Nanobody replacements at the surface of a bacterial 3'-5' exonuclease

Target, a bacterial 3'-5' exonuclease: MRYLLVDLEATCWEERGYSASKMEIIEIGAVMLATAPGPIEAEFDSFVRPLENPILSEFCTRLTGIRQEDVDSAAPFPAAFDRFIAWAGAEPYTICSWGQYDLKQFEVEFKRHGMQRPRSFGGHINVKRAYCESKGIKLCGMKRALEIAGLPLEGSHHRGIDDARNIARLAVLILPEIEARISNTESS

Starting nanobody: QVQLVESGGGLVQSGDSLRLSCTASGRDFSSFILGWYRQAPGKRRELVADINEDGTTKYADSVKGRFTISRDNTKDTVYLQMNSLKPEDTAVYYCNAFDYEEPRHYWGKGTQVTVSS

The two are predicted to dock like this:
Amino acid sequence: MRYLLVDLEATCWEERGYSASKMEIIEIGAVMLATAPGPIEAEFDSFVRPLENPILSEFCTRLTGIRQEDVDSAAPFPAAFDRFIAWAGAEPYTICSWGQYDLKQFEVEFKRHGMQRPRSFGGHINVKRAYCESKGIKLCGMKRALEIAGLPLEGSHHRGIDDARNIARLAVLILPEIEARISNTESS
Amino acid sequence: QVQLVESGGGLVQSGDSLRLSCTASGRDFSSFILGWYRQAPGKRRELVADINEDGTTKYADSVKGRFTISRDNTKDTVYLQMNSLKPEDTAVYYCNAFDYEEPRHYWGKGTQVTVSS
Repeated sequence: MRYLLVDLEATCWEERGYSASKMEIIEIGAVMLATAPGPIEAEFDSFVRPLENPILSEFCTRLTGIRQEDVDSAAPFPAAFDRFIAWAGAEPYTICSWGQYDLKQFEVEFKRHGMQRPRSFGGHINVKRAYCESKGIKLCGMKRALEIAGLPLEGSHHRGIDDARNIARLAVLILPEIEARISNTESS
Repeated sequence: QVQLVESGGGLVQSGDSLRLSCTASGRDFSSFILGWYRQAPGKRRELVADINEDGTTKYADSVKGRFTISRDNTKDTVYLQMNSLKPEDTAVYYCNAFDYEEPRHYWGKGTQVTVSS
């Protein structure tokens, strides 16, 4: 089973009350694992140009480190997503993310652009929940999970590709166990 | 379930100090931006101070030099030390936590701070 670890960054604002449907993806970071306990096979990183709210808030820039010039020179979501899917390939994979947000944000973008979910998008694993349940700890952020696992945070936190790499390092600790449970449940 | 519970509000005189505390529960908050907002009657809620996961702080101009924000991740607690209080600091103070990984603000119910002249 191939595992696609995804981390998305999106437009966001300091003021409360905006809905998830207002947010737009501004970075797709991903890594592919060919096997559950295996090395990163391939990496993808692309900025995405937001269309409905094209000017990044100061809060968003401070949070993500993504600059206005990064998104202004980028393709909009349909083109950026087509490159992402071409990179991922047609063979099925399970999408893995630190939480549920990234998958939900893809669905928001599909609806906004009249796009369909790709057939290659198989199941989804919430690595945050799986890792924290495996360790008997309350839900925590990725940085804290790395500390508990005795692993350093590598690269820039809050950048999609670096976060995807770090999530992959946590995921390899729990994916073999999850894969074994699924196989046993299906044979029962 | 995420909960934020403020404490430490009250009635004080101008020039006094107060320390607000906010304890977060339901998950580990070490990766969140934690902060304090305030709302006076008839006014909009405004940022007072926030503190990033790495300890970097931001303050409203009206409180710089008088207020200090800090956090203790072992207790999932954020503090606001308020010195040299003025009547214009009178407001309900709300604890806020922002989740970087699943962008969302969480709010406490607030604690009243009243500064008499």

The site combined a hydrophobic patch at target F59 and L63, a histidine pair at H157 and H158, and a basic region containing K128, K138, K143 and R144. The nanobody approached it with all three binding loops, CDR1, CDR2 and CDR3. Residues are numbered sequentially along each chain, without an antibody numbering scheme.

All structures, and all verdicts on whether binding rose, fell or held steady, came from computation rather than measurement. Each mutant was made from the current lead, initially the starting nanobody, and compared with it.

The first mutant carried S31D in CDR1, and predicted affinity rose. Serine had only grazed target G141. Aspartate packed against G141 and K143 and hydrogen-bonded to the backbone of M142, K143 and R144, while nanobody S30 gained contact with R144. These target residues begin a helix, where exposed backbone NH groups welcome a carboxylate, which probably explains the gain. This mutant became the current lead.

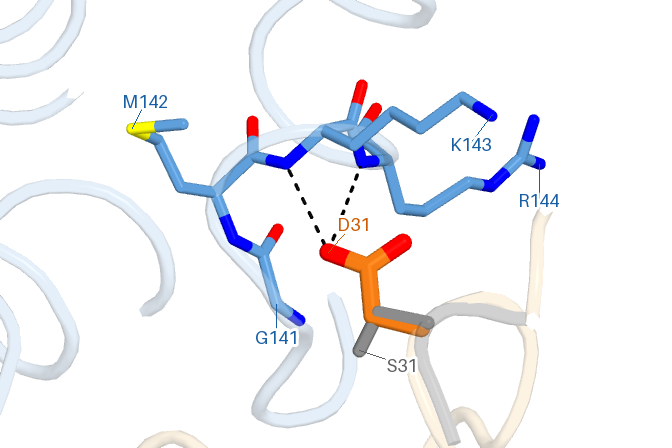
S31D beside target G141, M142, K143 and R144, with the old side chain in gray, the new one in orange and target residues in blue. These views use one predicted model apiece and draw its polar contacts as dashes; the text follows the consensus of the predictions, so the two can differ.

Y100L, in CDR3, was predicted to be harmful. Tyrosine had rested against target L63, H157 and H158 and hydrogen-bonded to H157, whereas leucine kept only L63. Nanobody I33 also lost contact with target F59. Leucine apparently served the hydrophobic patch but lacked the reach and polar tip to engage the histidines, and Y100 stayed.

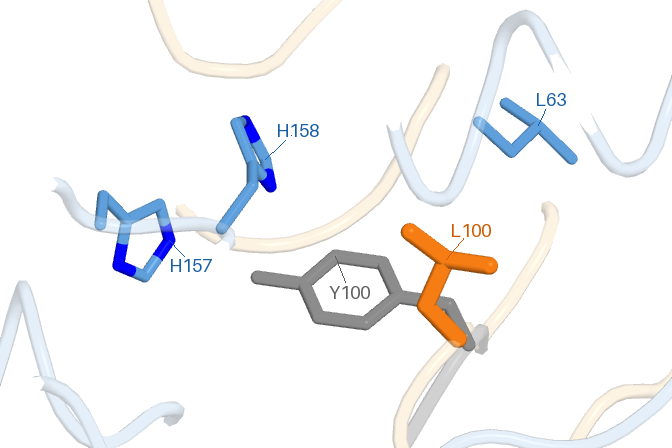
Y100L with target L63, H157 and H158.

Nearby in CDR3, F98W was predicted to be harmless. Phenylalanine had packed against target F59, and the larger tryptophan added C12 and L63. There seemed to be room for a bigger ring, but the extra contact brought no clear advantage, so the current lead was unchanged.

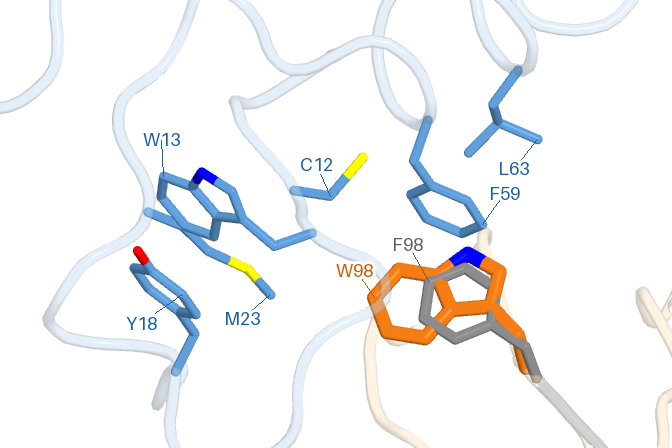
F98W among target C12, W13, Y18, M23, F59 and L63.

With D31I in CDR1, predicted affinity fell sharply. No reliable complex could be modelled, so the new contacts were unknown. Isoleucine cannot accept the hydrogen bonds that aspartate had made with the backbone of target M142, K143 and R144, and its branched shape may also have crowded them. D31 was retained.

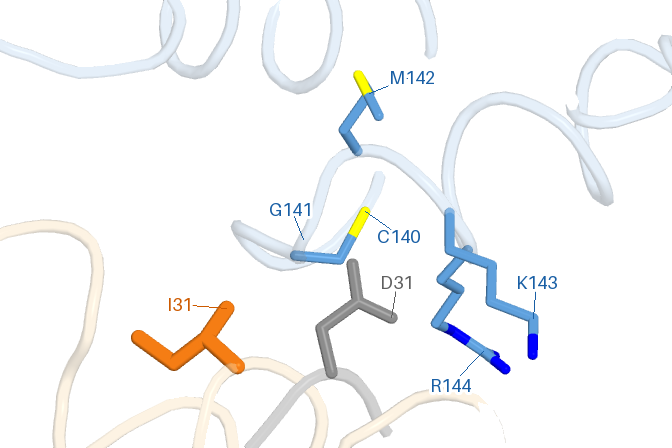
D31I beside the target stretch from C140 to R144.

Another CDR1 replacement, D28M, was predicted to be very harmful. Aspartate had formed a salt bridge with target R144, packed against C140 and R144, and shared a backbone-to-backbone hydrogen bond with L139. The methionine mutant had no dependable placement on the target and was dropped. Losing the charge that paired with R144 was a plausible cause.

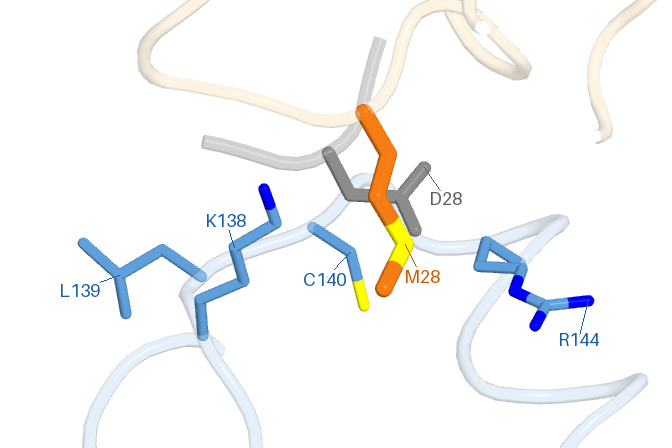
D28M with target K138, L139, C140 and R144.

E101T, in CDR3, brought a large fall in predicted affinity. Glutamate had made a salt bridge with target K128, hydrogen-bonded to W98 and the backbone of M142, and packed against W98 and G141. The mutant's binding geometry was too uncertain to interpret, but a short, neutral threonine would be unlikely to span those partners. E101 remained.

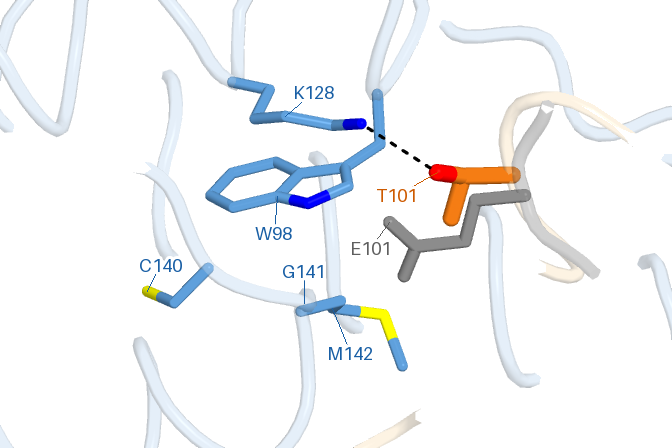
E101T among target W98, K128, C140, G141 and M142.

The CDR1 replacement D28R was predicted to be severely harmful, and it yielded no trustworthy model of the complex. It put a positive charge where aspartate had paired with target R144. Repulsion may have contributed, although neutral methionine had also fared badly, making the loss of aspartate the simpler explanation. The mutant was discarded.

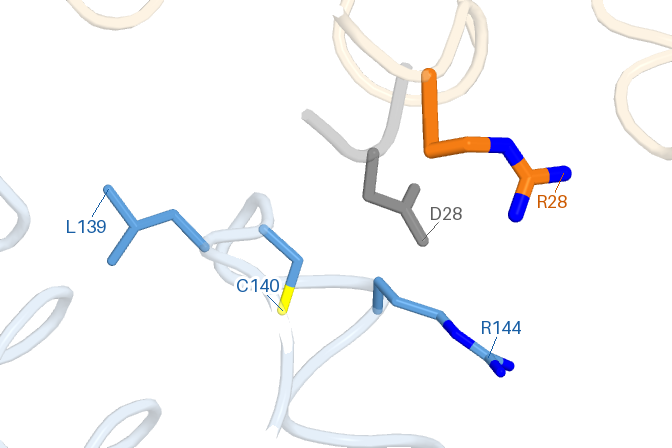
D28R near target L139, C140 and R144.

In CDR2, E53D raised predicted affinity. Glutamate had hydrogen-bonded to target H157 and H158 and packed against H157. Aspartate kept the bond to H158 and formed a salt bridge with K143. Shortening the side chain by one carbon seemed to place the same charge better, between a histidine and a lysine. The current lead now carried S31D and E53D.

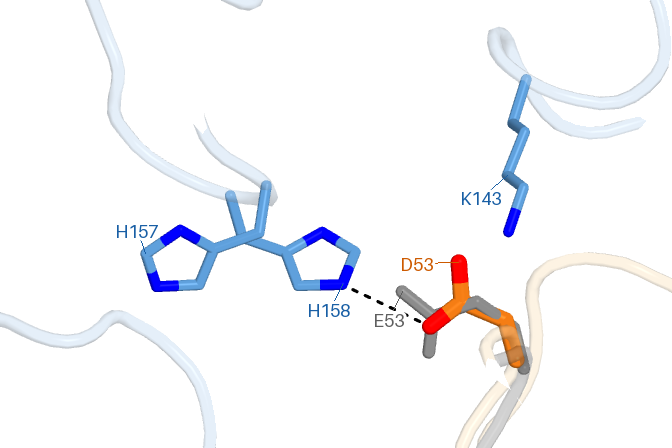
E53D with target K143, H157 and H158.

T56V, also in CDR2, left predicted affinity essentially unchanged. Neither threonine nor the similarly shaped valine made steady contact with the target, which may be why the hydroxyl was dispensable. A salt bridge appeared between nanobody D54 and target K143 without evident benefit, and the replacement was not kept.

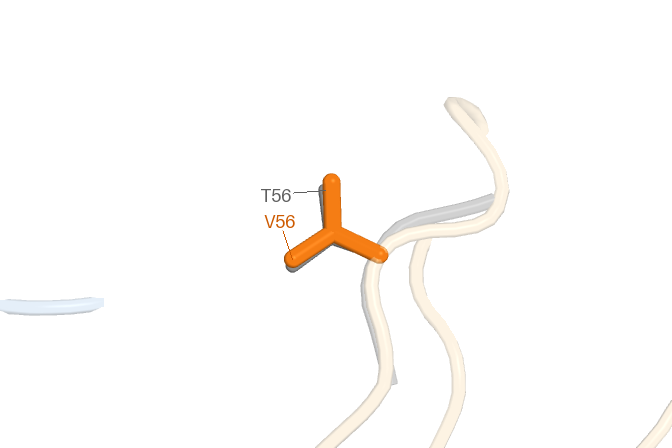
T56V, with no target residue close enough to be drawn.

The CDR1 replacement I33V was predicted to be harmless. Isoleucine had packed against target F59, while the smaller valine just brushed L63. The isoleucine's contact therefore seemed to contribute little, and the current lead stayed as it was.

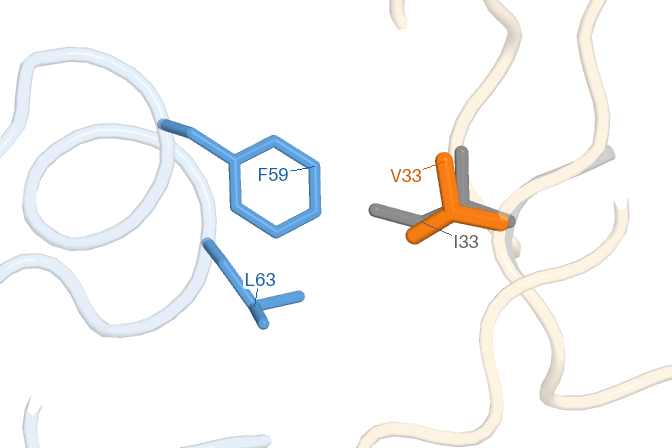
I33V opposite target F59 and L63.

The next mutant combined I33V with N52I in CDR2, and the pair was predicted to be helpful. Valine now packed against both target F59 and L63, where isoleucine had engaged only F59. At nanobody position 52, a faint contact with H158 gave way to faint contacts with R62 and L63. Elsewhere, nanobody K58 met target E58 and P103 gained a backbone hydrogen bond to Y18, although a few other contacts were lost.

Since I33V alone had been neutral, N52I appeared to make the difference, but it was never tested alone and may have needed the valine. Its own light contacts did not explain the gain, which might have come from better seating on the hydrophobic patch. Both replacements joined the current lead.

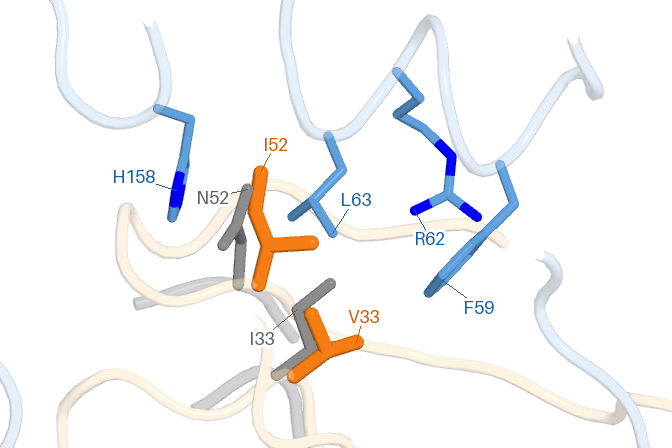
I33V and N52I with target F59, R62, L63 and H158.

Together, F98L and E102A in CDR3 made little difference to predicted affinity. Leucine kept phenylalanine's contact with target F59 but lost Y18. Alanine still touched Y101 but gave up glutamate's salt bridge with K128 and hydrogen bond to the Q100 backbone. The nanobody shifted, with its T56, Y100 and E101 gaining contacts and D31 losing its hold on target K143. Gains and losses may have cancelled, though the two replacements could not be judged separately. Neither was carried forward.

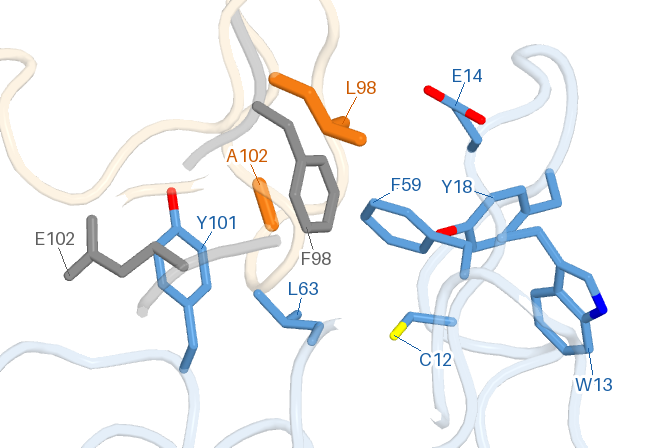
F98L and E102A among target C12, W13, E14, Y18, F59, L63 and Y101.

Predicted affinity held steady with R27N in CDR1. Arginine had sat near the like charge of target K128, and asparagine removed that pairing and packed against L139. The repulsion had presumably been weak, as can happen between flexible side chains exposed to water. R27 stayed in place.

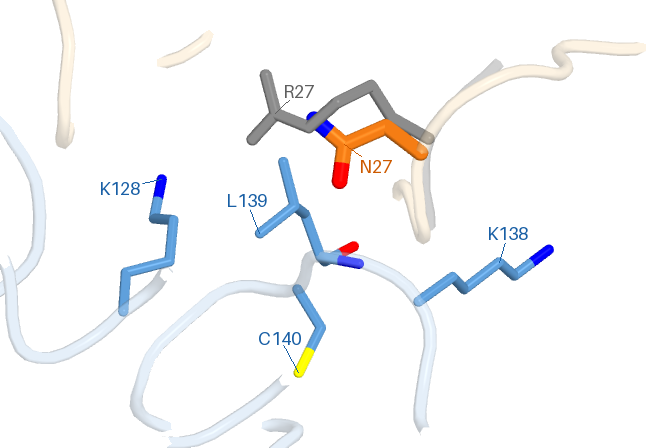
R27N with target K128, K138, L139 and C140.

D31M, in CDR1, was predicted to be harmful. Methionine packed against target G141, M142, K143 and H157 but made none of aspartate's backbone hydrogen bonds, and nanobody D53 lost its salt bridge with K143. Flexible methionine may have fitted more easily than isoleucine, but both results suggested that hydrophobic bulk could not replace the carboxylate. The current lead kept D31.

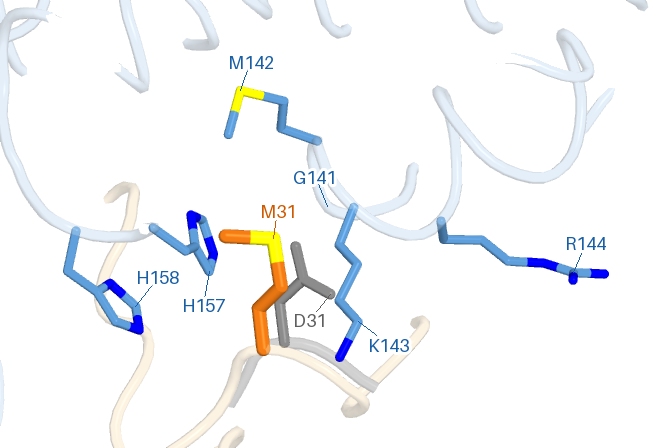
D31M beside target G141 to R144, H157 and H158.

Predicted affinity dropped steeply with V33F in CDR1. Valine had packed against target F59 and L63, whereas phenylalanine left F59 and lay against L63 and H158. Salt bridges from nanobody D53 to target K143 and from nanobody K58 to target E14 disappeared. A position that accepted valine and isoleucine was probably too tight for a ring, which may have displaced CDR2. The mutant was set aside.

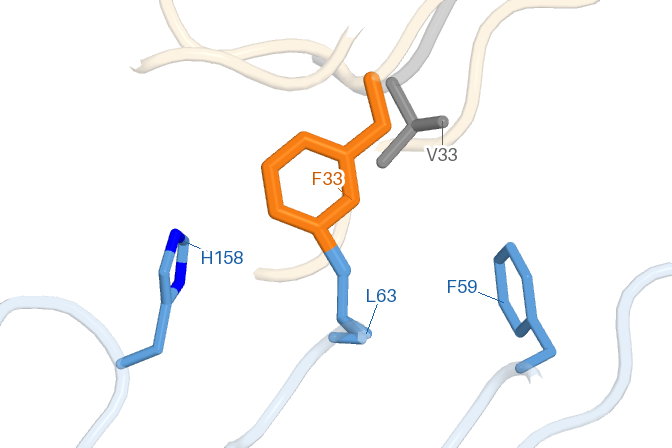
V33F with target F59, L63 and H158.

S30T, in the same loop, was predicted to be harmless. Serine had touched target R144, and threonine reached K143 as well, with small gains and losses elsewhere. The added methyl group seemed to be accommodated without offering much, so S30 was kept.

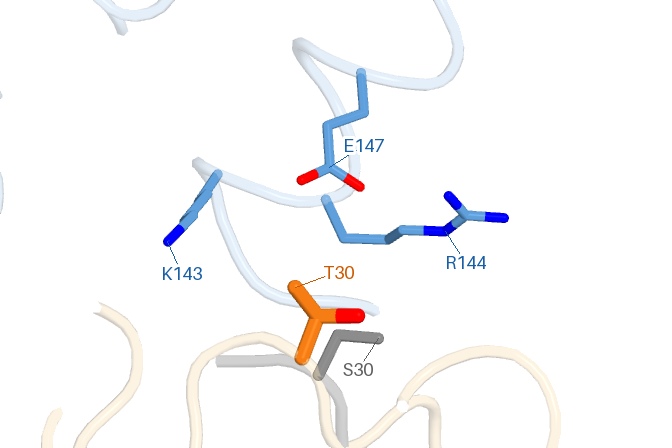
S30T near target K143, R144 and E147.

When D28F and L34M were made together in CDR1, predicted affinity fell. Phenylalanine preserved aspartate's packing against target K138, C140 and R144, but the salt bridge with R144 and the backbone bond with L139 were gone. Nanobody D31 also lost its bonds to the M142 and K143 backbone. Neither residue at nanobody position 34 made steady target contact. D28F was the likelier cause, given the other replacements there, although an internal effect of L34M could not be excluded. Neither was adopted.

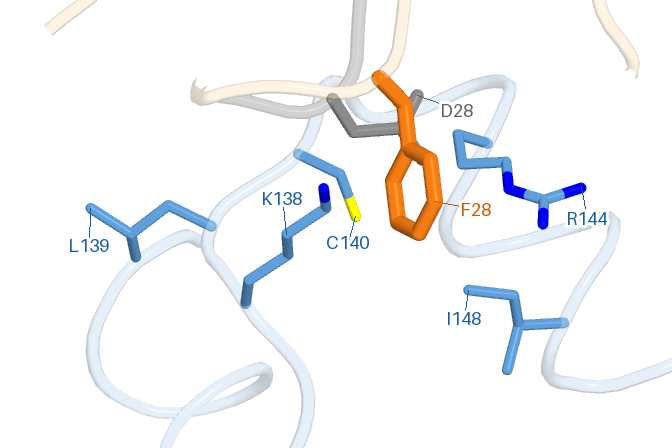
D28F among target K138, L139, C140, R144 and I148.

The best design overall carried S31D, I33V, N52I and E53D. Its modelled interface was confident, and it was predicted to bind far better than the starting nanobody.

Final nanobody: QVQLVESGGGLVQSGDSLRLSCTASGRDFSDFVLGWYRQAPGKRRELVADIIDDGTTKYADSVKGRFTISRDNTKDTVYLQMNSLKPEDTAVYYCNAFDYEEPRHYWGKGTQVTVSS

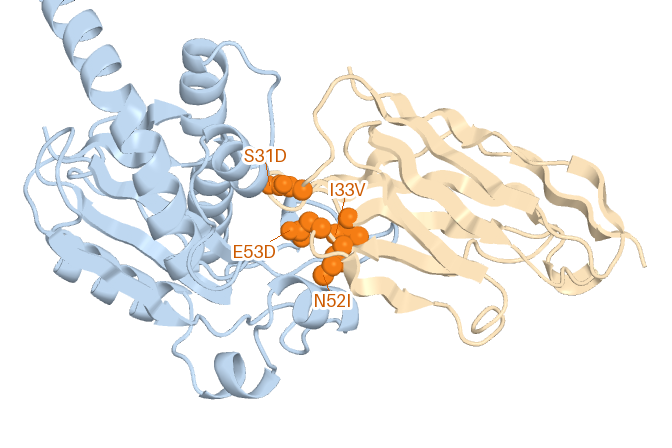
The whole final complex, with the target in pale blue, the nanobody in pale orange and side chains that differ from the start as orange spheres.

Against this target, the predictions favored well-placed acidic side chains facing the basic region. Nanobody D28 paired with target R144, D31 bonded to the backbone of M142 to R144, and E101 reached K128, W98 and the M142 backbone. Every mutant that replaced one of these three was predicted to bind worse. At nanobody position 53, aspartate was preferred to glutamate, linking target K143 with the histidine pair.

At target F59 and L63, the predictions favored modest hydrophobic side chains, with nanobody V33 accompanied by I52. Tyrosine was preferred to leucine at position 100, where it finally spanned target L63, T64 and H158 and hydrogen-bonded to E9. Nanobody positions 27, 30, 56 and 98 tolerated the replacements tried, as did 102 in a double mutant. The changes to avoid, by these predictions, were trading the key carboxylates for hydrophobic bulk, a short neutral side chain or a positive charge, removing the tyrosine at 100, and placing an aromatic ring at 33.